Reading an antibody interface on a Helicobacter HI0074 protein

An aspartate, flanked in sequence by a valine and an isoleucine, sits in a largely helical patch on our target, a Helicobacter nucleotidyltransferase substrate binding protein of the HI0074 family. The binder is an antibody Fv. All structures and outcomes here are computed rather than measured, and real binding may differ.

Target sequence: MFDKAFLNLDELKARDFSSFSTLEKEGIIQRFEILVELSWKVLKDFLENEGFLIASPKDAIRQAFSSKLFGVDIADKWLESLNIRNLTSHTYTQDALDKNVRFILDEFLPLVKNLQQILKGKLCDMG

Starting design: VH: QVQLVQSGAEVKKPGSSVKVSCKASGYTFNDQNMHWVRQAPGQGLEWIGVIGRLLREPAYNQKFKGRATITADKSTSTAYMELSSLRSEDTAVYYCARRKKSKGGRYTYEYVWGQGTLVTVSS VL: QIQLTQSPSSLSASVGDRVTITCSASSSINFLYWYQQKPGKAPKAWIYKASSLASGVPSRFSGSGSGTDYTLTISSLQPEDFATYYCQQNQFSPYTFGGGTKVEIK

Here is the predicted structure of the unmutated complex.
Amino acid sequence: MFDKAFLNLDELKARDFSSFSTLEKEGIIQRFEILVELSWKVLKDFLENEGFLIASPKDAIRQAFSSKLFGVDIADKWLESLNIRNLTSHTYTQDALDKNVRFILDEFLPLVKNLQQILKGKLCDMG
Amino acid sequence: QVQLVQSGAEVKKPGSSVKVSCKASGYTFNDQNMHWVRQAPGQGLEWIGVIGRLLREPAYNQKFKGRATITADKSTSTAYMELSSLRSEDTAVYYCARRKKSKGGRYTYEYVWGQGTLVTVSS
Amino acid sequence: QIQLTQSPSSLSASVGDRVTITCSASSSINFLYWYQQKPGKAPKAWIYKASSLASGVPSRFSGSGSGTDYTLTISSLQPEDFATYYCQQNQFSPYTFGGGTKVEIK
Repeated sequence: MFDKAFLNLDELKARDFSSFSTLEKEGIIQRFEILVELSWKVLKDFLENEGFLIASPKDAIRQAFSSKLFGVDIADKWLESLNIRNLTSHTYTQDALDKNVRFILDEFLPLVKNLQQILKGKLCDMG
Repeated sequence: QVQLVQSGAEVKKPGSSVKVSCKASGYTFNDQNMHWVRQAPGQGLEWIGVIGRLLREPAYNQKFKGRATITADKSTSTAYMELSSLRSEDTAVYYCARRKKSKGGRYTYEYVWGQGTLVTVSS
Repeated sequence: QIQLTQSPSSLSASVGDRVTITCSASSSINFLYWYQQKPGKAPKAWIYKASSLASGVPSRFSGSGSGTDYTLTISSLQPEDFATYYCQQNQFSPYTFGGGTKVEIK
């Protein structure tokens, strides 16, 4: 589910930004919201299997940093992504919509790819 | 537009301490992490540590743990790095660095560096 | 911690030459940076996320690579490009830098 949700959003990076309709941009926002949720839940599952108690998405990110899964600036970008997810229901202008879609494609997706690679490597090492 | 301005060069004796400042213009320290990096003459770059909102306490490269102290004053948007028990091998240019913030309030992957502070430790 | 090994440590080249610098990581990463540094100056952001040019960087520079192997290429070396280039990763703590590649005039 996580890997498929990533691929469904990541494949859109190949298109020109100008080619997206408003409806498509709204769909990108919706896929982003789903992928953020899946991301912190897979991270939570991994960290709880390591013996940590994870109560929230921000707890998951902070514990991942403490466990050296993320550098501090990568962890901060994840926290920024959570804040943007909380604000997407308030996207009332074309400028705000475009800004959020650019963030998702250019800045958020690299974080998810990084998480995917980290978890794949850790599970293989344990396996 | 964002600039990091560091304190001036210092000459110190072995065994003493030095405190380097880094003032961020255009925003408060609360909005992003501040890193410290040093470069000895003719050598490469070495990360010392970082302070920021994500961290309850500053984080340090193990090499400097116990001698380096990183602090911040959010009212003046200034970060500090203090290095104690100085030795001649601590002679270096010390840099602060942080992520570049766009006008939209989002941090890019790009970093902005201060101009550097030369610390010379000589007997 | 992630070790970054740059090659070569130095090179001599003429204006107009194609120059390639490599950076090898001890394990797989995807956030690799390049900095340009001139004597007496702070490092300048040059390339981020392996292939994205920082603001103001000429198009003759390019970055490529994935996993453990990364390159910085200058397609036609110019006089202002003589500098030391460092790779860096911020994906895992502690942040680490390559040893640098000094590009000198022949």

Binder residues are marked HC (heavy chain) or LC (light chain), and unmarked residues belong to the target. Numbering is sequential along each chain.

That aspartate, Asp73, starts out hydrogen-bonded to HC Asn33, HC His35, HC Tyr111 and LC Tyr95, and forms a salt bridge with HC Arg99. Each mutant is built from the best design so far, initially the starting design, and compared with it. Substitutions carry forward only where stated.

Problem: Is HC N33I predicted to be deleterious to binding?

Solution: Yes, it is deleterious in the model. HC Asn33, in CDR-H1, rests against Val72 and hydrogen-bonds to Asp73 and Asp76. With isoleucine, the binder cannot be placed reliably. A likely reason is that a hydrocarbon side chain offers these carboxylates no hydrogen bond donor.

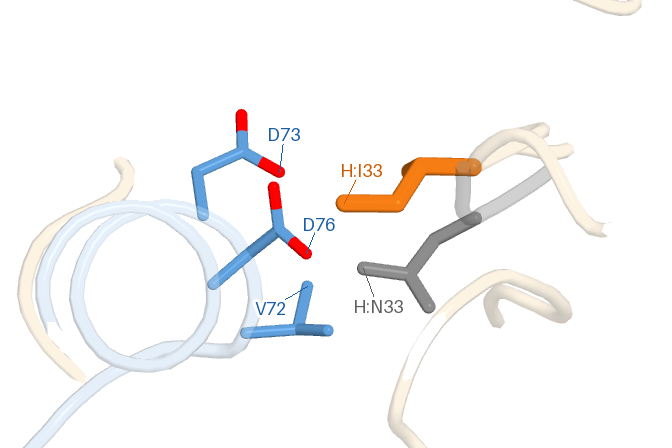
HC N33I is shown with Val72, Asp73 and Asp76, with the old side chain gray, the new one orange and target residues blue. Throughout, dashed lines are the polar contacts of just the one model drawn; the text follows the consensus of the predictions, so the two can differ.

Problem: Does HC Y111F weaken or strengthen the binder's predicted grip?

Solution: It greatly weakens the predicted grip. HC Tyr111, in CDR-H3, lies against Asp73 and hydrogen-bonds to it. Phenylalanine keeps the ring but lacks the hydroxyl, and no dependable complex emerges, which suggests that the hydrogen bond is important.

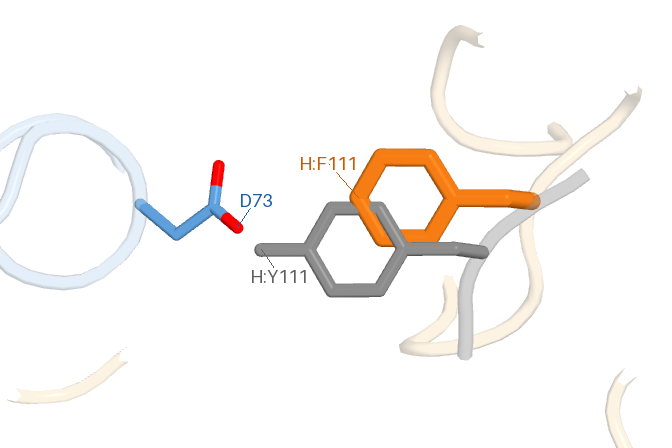
HC Y111F is shown beside Asp73.

Problem: Describe how HC V50M + LC N90I is expected to bind compared with the best design so far.

Solution: It is expected to bind far more weakly. HC Val50, in CDR-H2, sits against Val72, while LC Asn90, in CDR-L3, skims Gly71, Asp73 and Ile74. The mutant's placement is uncertain. Methionine may crowd Val72, or isoleucine may disturb the polar surroundings of Asp73, but the effects cannot be separated.

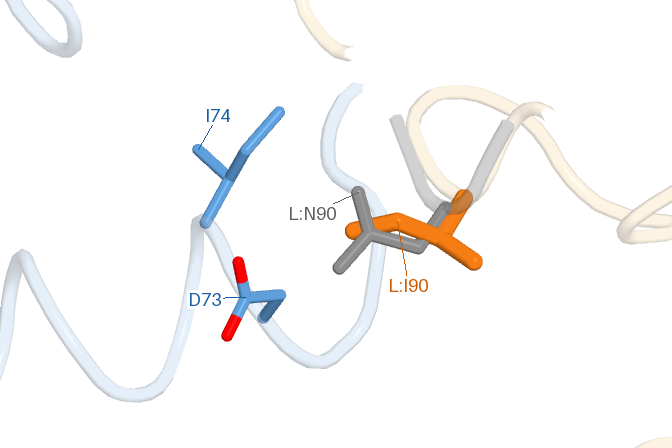
LC N90I is shown with Asp73 and Ile74.

Problem: True or false: HC Y111A + LC F31Y would cost some predicted binding.

Solution: True; much predicted binding is lost. Alanine removes both the ring and the hydroxyl that meet Asp73. LC Phe31, in CDR-L1, nestles among Ile74, Pro110, Leu111 and Asn114, and tyrosine brings a hydroxyl to this mostly nonpolar patch. The model finds no convincing arrangement, and either substitution could contribute.

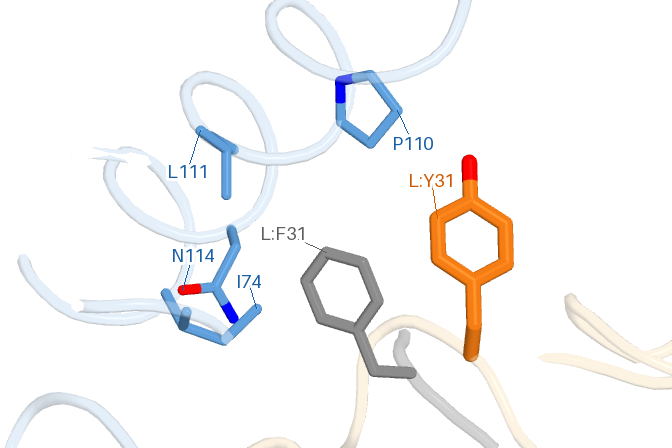
LC F31Y is shown with Ile74, Pro110, Leu111 and Asn114.

Problem: The claim is that LC F31Y alone makes a better predicted binder. Agree or disagree?

Solution: Disagree; it is predicted to bind worse. Even with HC Tyr111 intact, the binder's position is unresolved. The patch around Ile74 and Leu111 may lack room or a partner for the hydroxyl. The previous mutant's larger loss suggests that HC Y111A adds harm of its own.

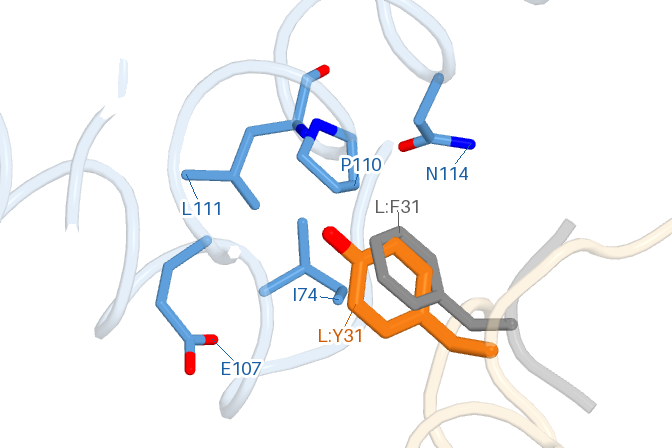
LC F31Y is shown with Ile74, Glu107, Pro110, Leu111 and Asn114.

Problem: Is HC R106D + HC Y111F deleterious to modelled binding?

Solution: Yes, modelled binding suffers severely. HC Arg106, in CDR-H3, contacts Ile84, Lys99 and Phe103 and hydrogen-bonds to Asn100. Aspartate would remove the like-charge pairing with Lys99 but has much less reach. No trustworthy structure results, and since HC Y111F alone is very damaging, we learn little about the aspartate.

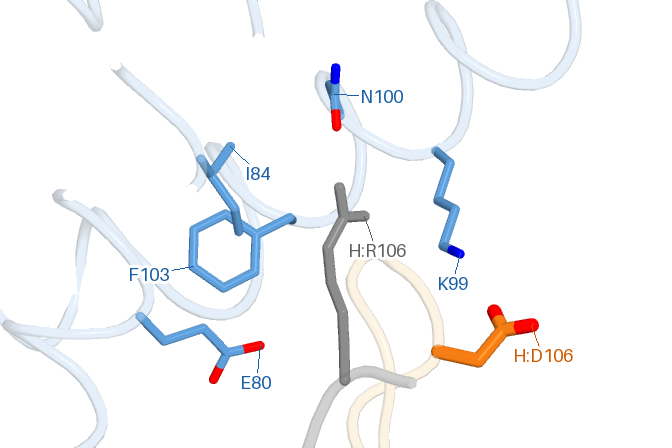
HC R106D is laid onto the earlier design's pose, near Ile84, Lys99, Asn100 and Phe103.

Problem: Does LC S52T + LC S93D weaken or strengthen the predicted grip?

Solution: It strengthens the predicted grip, and both substitutions carry forward. LC position 52, in CDR-L2, makes no consistent target contact with either side chain. In CDR-L3, LC Ser93 grazes Gly71 and Val72, and aspartate also brushes Phe65. LC Tyr95 gains a hydrogen bond to the Val72 backbone and loses its bond to the Asp73 side chain, while the HC Arg99 salt bridge disappears. These mixed changes do not clearly explain the gain.

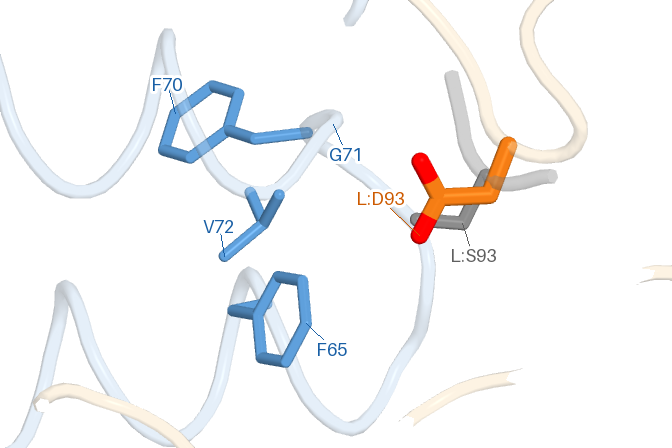
LC S93D is shown with Phe65, Phe70, Gly71 and Val72.

Problem: Describe the expected binding of LC F31I + LC K49Q relative to the best design so far.

Solution: Weaker binding is expected. Isoleucine only skims Ile74 and Pro110, where the ring fitted closely and also reached Leu111 and Asn114. In CDR-L2, glutamine keeps the hydrogen bond that LC Lys49 makes to the Asp106 backbone and leans on Pro110. Loss of the ring seems the likelier cause, though it is not isolated here.

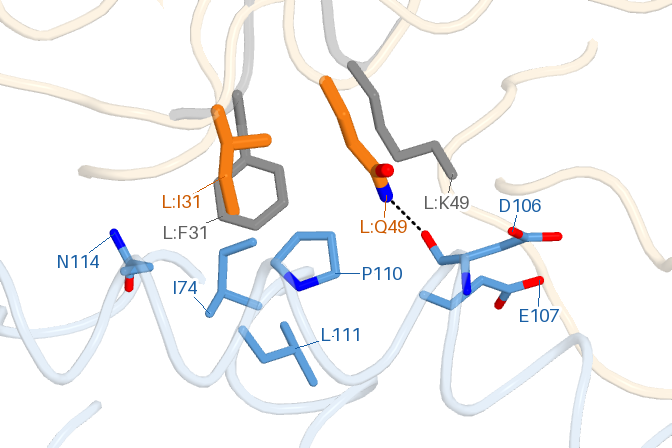
LC F31I + LC K49Q is shown with Ile74, Asp106, Pro110, Leu111 and Asn114.

Problem: True or false: LC F31Q would cost some computed binding.

Solution: True, computed binding falls. Glutamine retains only a faint contact with Pro110. Elsewhere, CDR-H2 gains contacts with Asp76 and Glu80, but HC Asn33 lets go of Val72 and Asp76. A flexible polar amide is probably a poor replacement for a broad nonpolar ring.

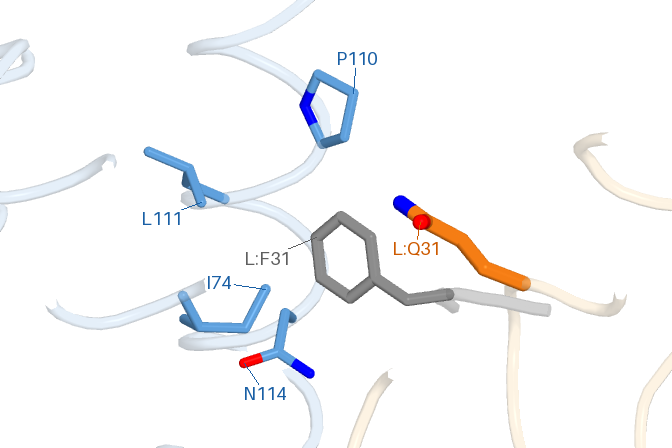
LC F31Q is shown with Ile74, Pro110, Leu111 and Asn114.

Problem: The claim is that HC Y109V improves predicted binding. Agree or disagree?

Solution: Disagree; predicted binding is worse. HC Tyr109, in CDR-H3, lies along Lys77 and Glu107 and hydrogen-bonds to the Glu107 backbone. Valine hardly reaches Glu107, and seems too short to cover these long side chains. CDR-H2 again gains contacts, while some with Val72, Asp73 and Ile84 are lost.

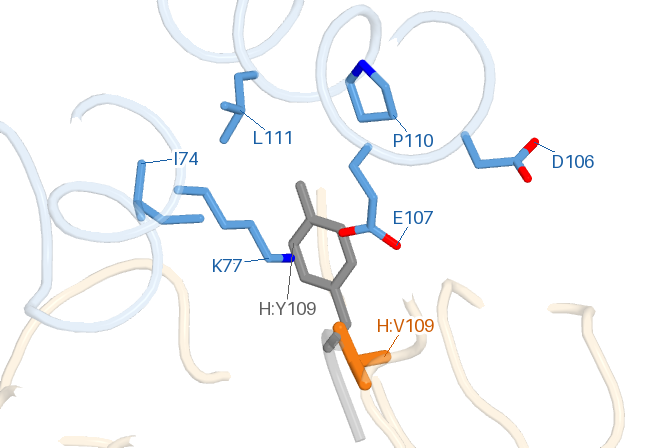
HC Y109V is shown with Lys77, Glu107 and neighboring target residues.

Problem: Is HC N33T + LC F31Y expected to be deleterious to binding?

Solution: Yes, a large loss is expected. The model cannot settle on a complex. Threonine is polar but may not reach Asp73 and Asp76 as asparagine does, and tyrosine again brings a hydroxyl toward nonpolar residues. The drop exceeds that for LC F31Y alone, hinting that threonine contributes, although the parent designs differ.

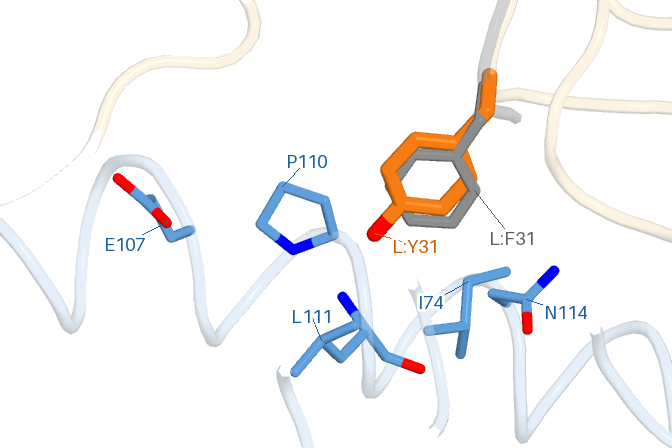
LC F31Y is shown among Ile74, Glu107, Pro110, Leu111 and Asn114.

Problem: Would you expect LC Y95W to weaken or strengthen the modelled grip?

Solution: It strengthens the modelled grip and is kept. LC Tyr95, in CDR-L3, hydrogen-bonds to the backbone of Val72 and Asp73, whereas tryptophan merely brushes Asp73. However, HC Arg99 regains its salt bridge with Asp73, HC Leu54 meets Val72, and LC Asp93 settles against Gly71. The larger ring may help indirectly by repositioning the surrounding loops.

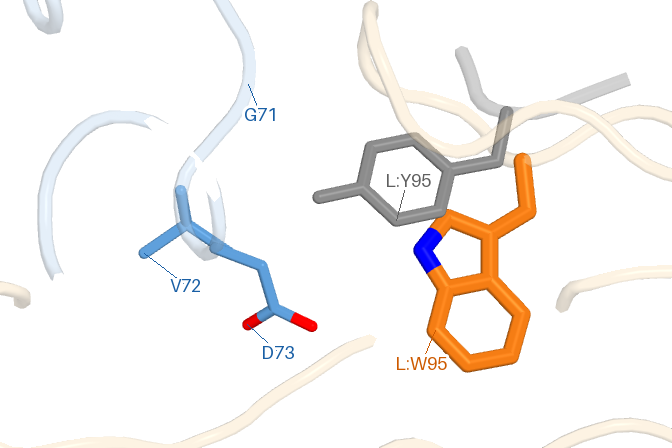
LC Y95W is shown with Gly71, Val72 and Asp73.

Problem: Describe how HC R106Y + LC F92Y is predicted to bind compared with the best design so far.

Solution: It is predicted to bind more tightly, and both substitutions are kept. HC Tyr106 gives up arginine's contacts with Ile84, Lys99 and Asn100 to lie against Phe103 and Glu107. In CDR-L3, LC Phe92 by now only grazes the loop from Lys68 to Gly71, whereas tyrosine sits against Leu69 and Phe70. LC Gln91 also gains a hydrogen bond to Asn114. Better aromatic packing at either site could explain the gain.

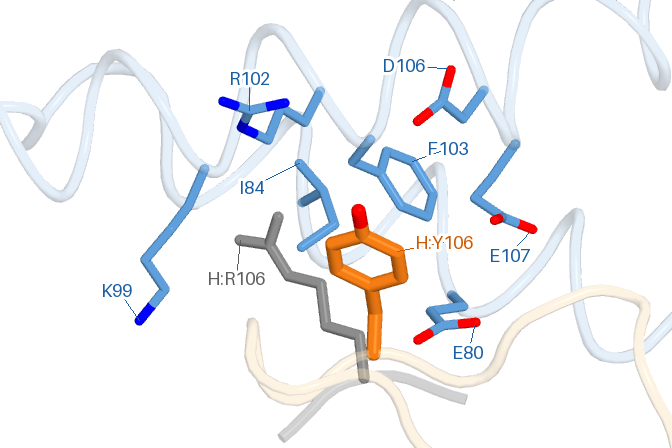
HC R106Y is shown with target residues including Ile84, Lys99, Phe103 and Glu107.

Problem: True or false: LC D93I would cost some predicted binding.

Solution: True, and the predicted loss is large. LC Asp93 now rests on Gly71 and hydrogen-bonds to the Val72 backbone. The isoleucine side chain cannot make that bond and scarcely meets Val72. HC Val50 also parts from Val72, LC Phe31 from Leu111, and LC Gln91 loses its bond to Asn114. A small polar residue here apparently helps seat the wider interface.

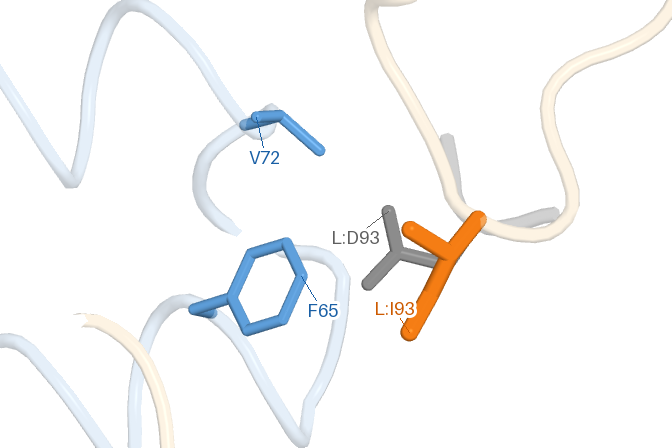
LC D93I is shown near Phe65 and Val72, with the old binder laid onto the new pose.

Problem: The claim is that HC Y107E makes a better predicted binder. Agree or disagree?

Solution: Disagree; predicted binding is about equal. HC Tyr107, in CDR-H3, hydrogen-bonds to Lys77 and Glu80 through its own backbone. Glutamate preserves those bonds, which probably explains why it is tolerated despite placing a negative charge near Glu80.

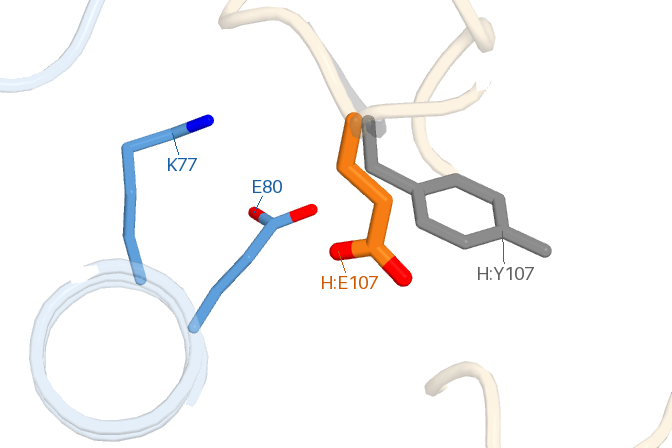
HC Y107E is shown with Lys77 and Glu80.

Problem: Is HC Y107G + LC K49L deleterious to computed binding?

Solution: No, it is neutral in the model. Glycine keeps the backbone bond to Lys77 but not to Glu80. Leucine retains lysine's contact with Pro110 but loses the bond to the Asp106 backbone. Some Val72 contacts and a salt bridge from HC Arg53 to Asp76 also go. These interactions seem dispensable here, unless the substitutions offset each other.

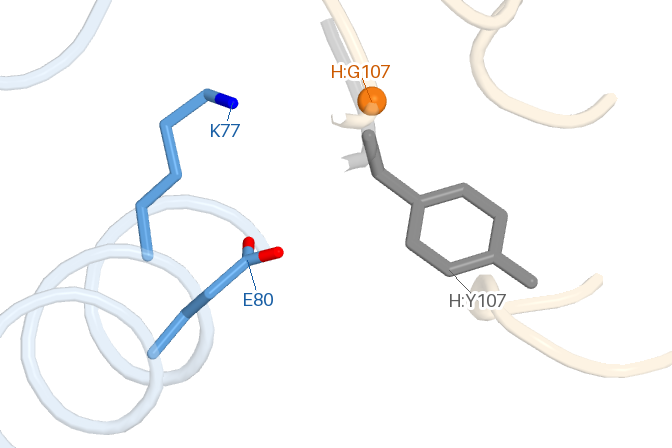
HC Y107G is shown with Lys77 and Glu80.

Problem: Does HC H35R + HC Y109W weaken or strengthen the predicted grip?

Solution: It weakens the predicted grip. In CDR-H1, arginine replaces histidine's close fit and hydrogen bond to Asp73 with a salt bridge. Tryptophan keeps tyrosine's contacts with Lys77, Glu107 and Pro110 and adds Ile74 and Leu111. Yet LC Phe31 loses Leu111, and LC Tyr92 loses Leu69. Either bulkier residue may gain its contacts at the expense of the overall fit.

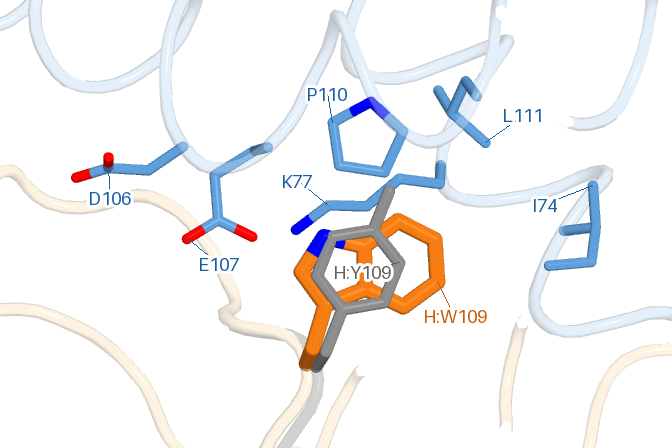
HC Y109W is shown with Ile74, Lys77, Glu107, Pro110 and Leu111.

The best design overall carries HC R106Y + LC S52T + LC F92Y + LC S93D + LC Y95W. It is predicted to bind far better than the starting design, and its interface is modelled with confidence.

Final design: VH: QVQLVQSGAEVKKPGSSVKVSCKASGYTFNDQNMHWVRQAPGQGLEWIGVIGRLLREPAYNQKFKGRATITADKSTSTAYMELSSLRSEDTAVYYCARRKKSKGGYYTYEYVWGQGTLVTVSS VL: QIQLTQSPSSLSASVGDRVTITCSASSSINFLYWYQQKPGKAPKAWIYKASTLASGVPSRFSGSGSGTDYTLTISSLQPEDFATYYCQQNQYDPWTFGGGTKVEIK

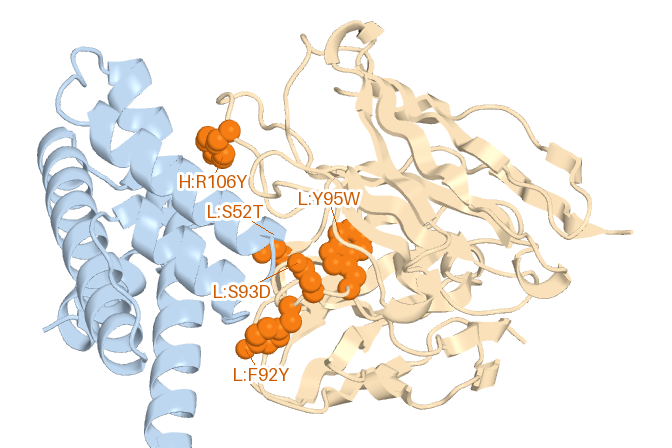
The whole final complex is shown with the target pale blue, the binder pale orange and side chains that differ from the start as orange spheres.

What does this target want from a binder? Around Asp73, the predictions favor neutral hydrogen bond donors: HC Tyr111 with its hydroxyl, HC Asn33 and, less certainly, HC His35. They favor phenylalanine at LC position 31 for the patch of Ile74, Pro110 and Leu111, and HC Tyr109 across Lys77 and Glu107. Beside Gly71 and Val72, they prefer the small, polar LC Asp93, with LC Trp95 nearby. HC Tyr106 and LC Tyr92 are favored as a pair, while HC position 107 and probably LC position 49 allow some freedom.

The predictions argue against stripping donors from around Asp73, replacing LC Phe31 even with tyrosine, shortening HC Tyr109, or putting a branched hydrophobic residue at LC position 93. They also advise caution with extra bulk, since added contacts at one position can come with losses at others.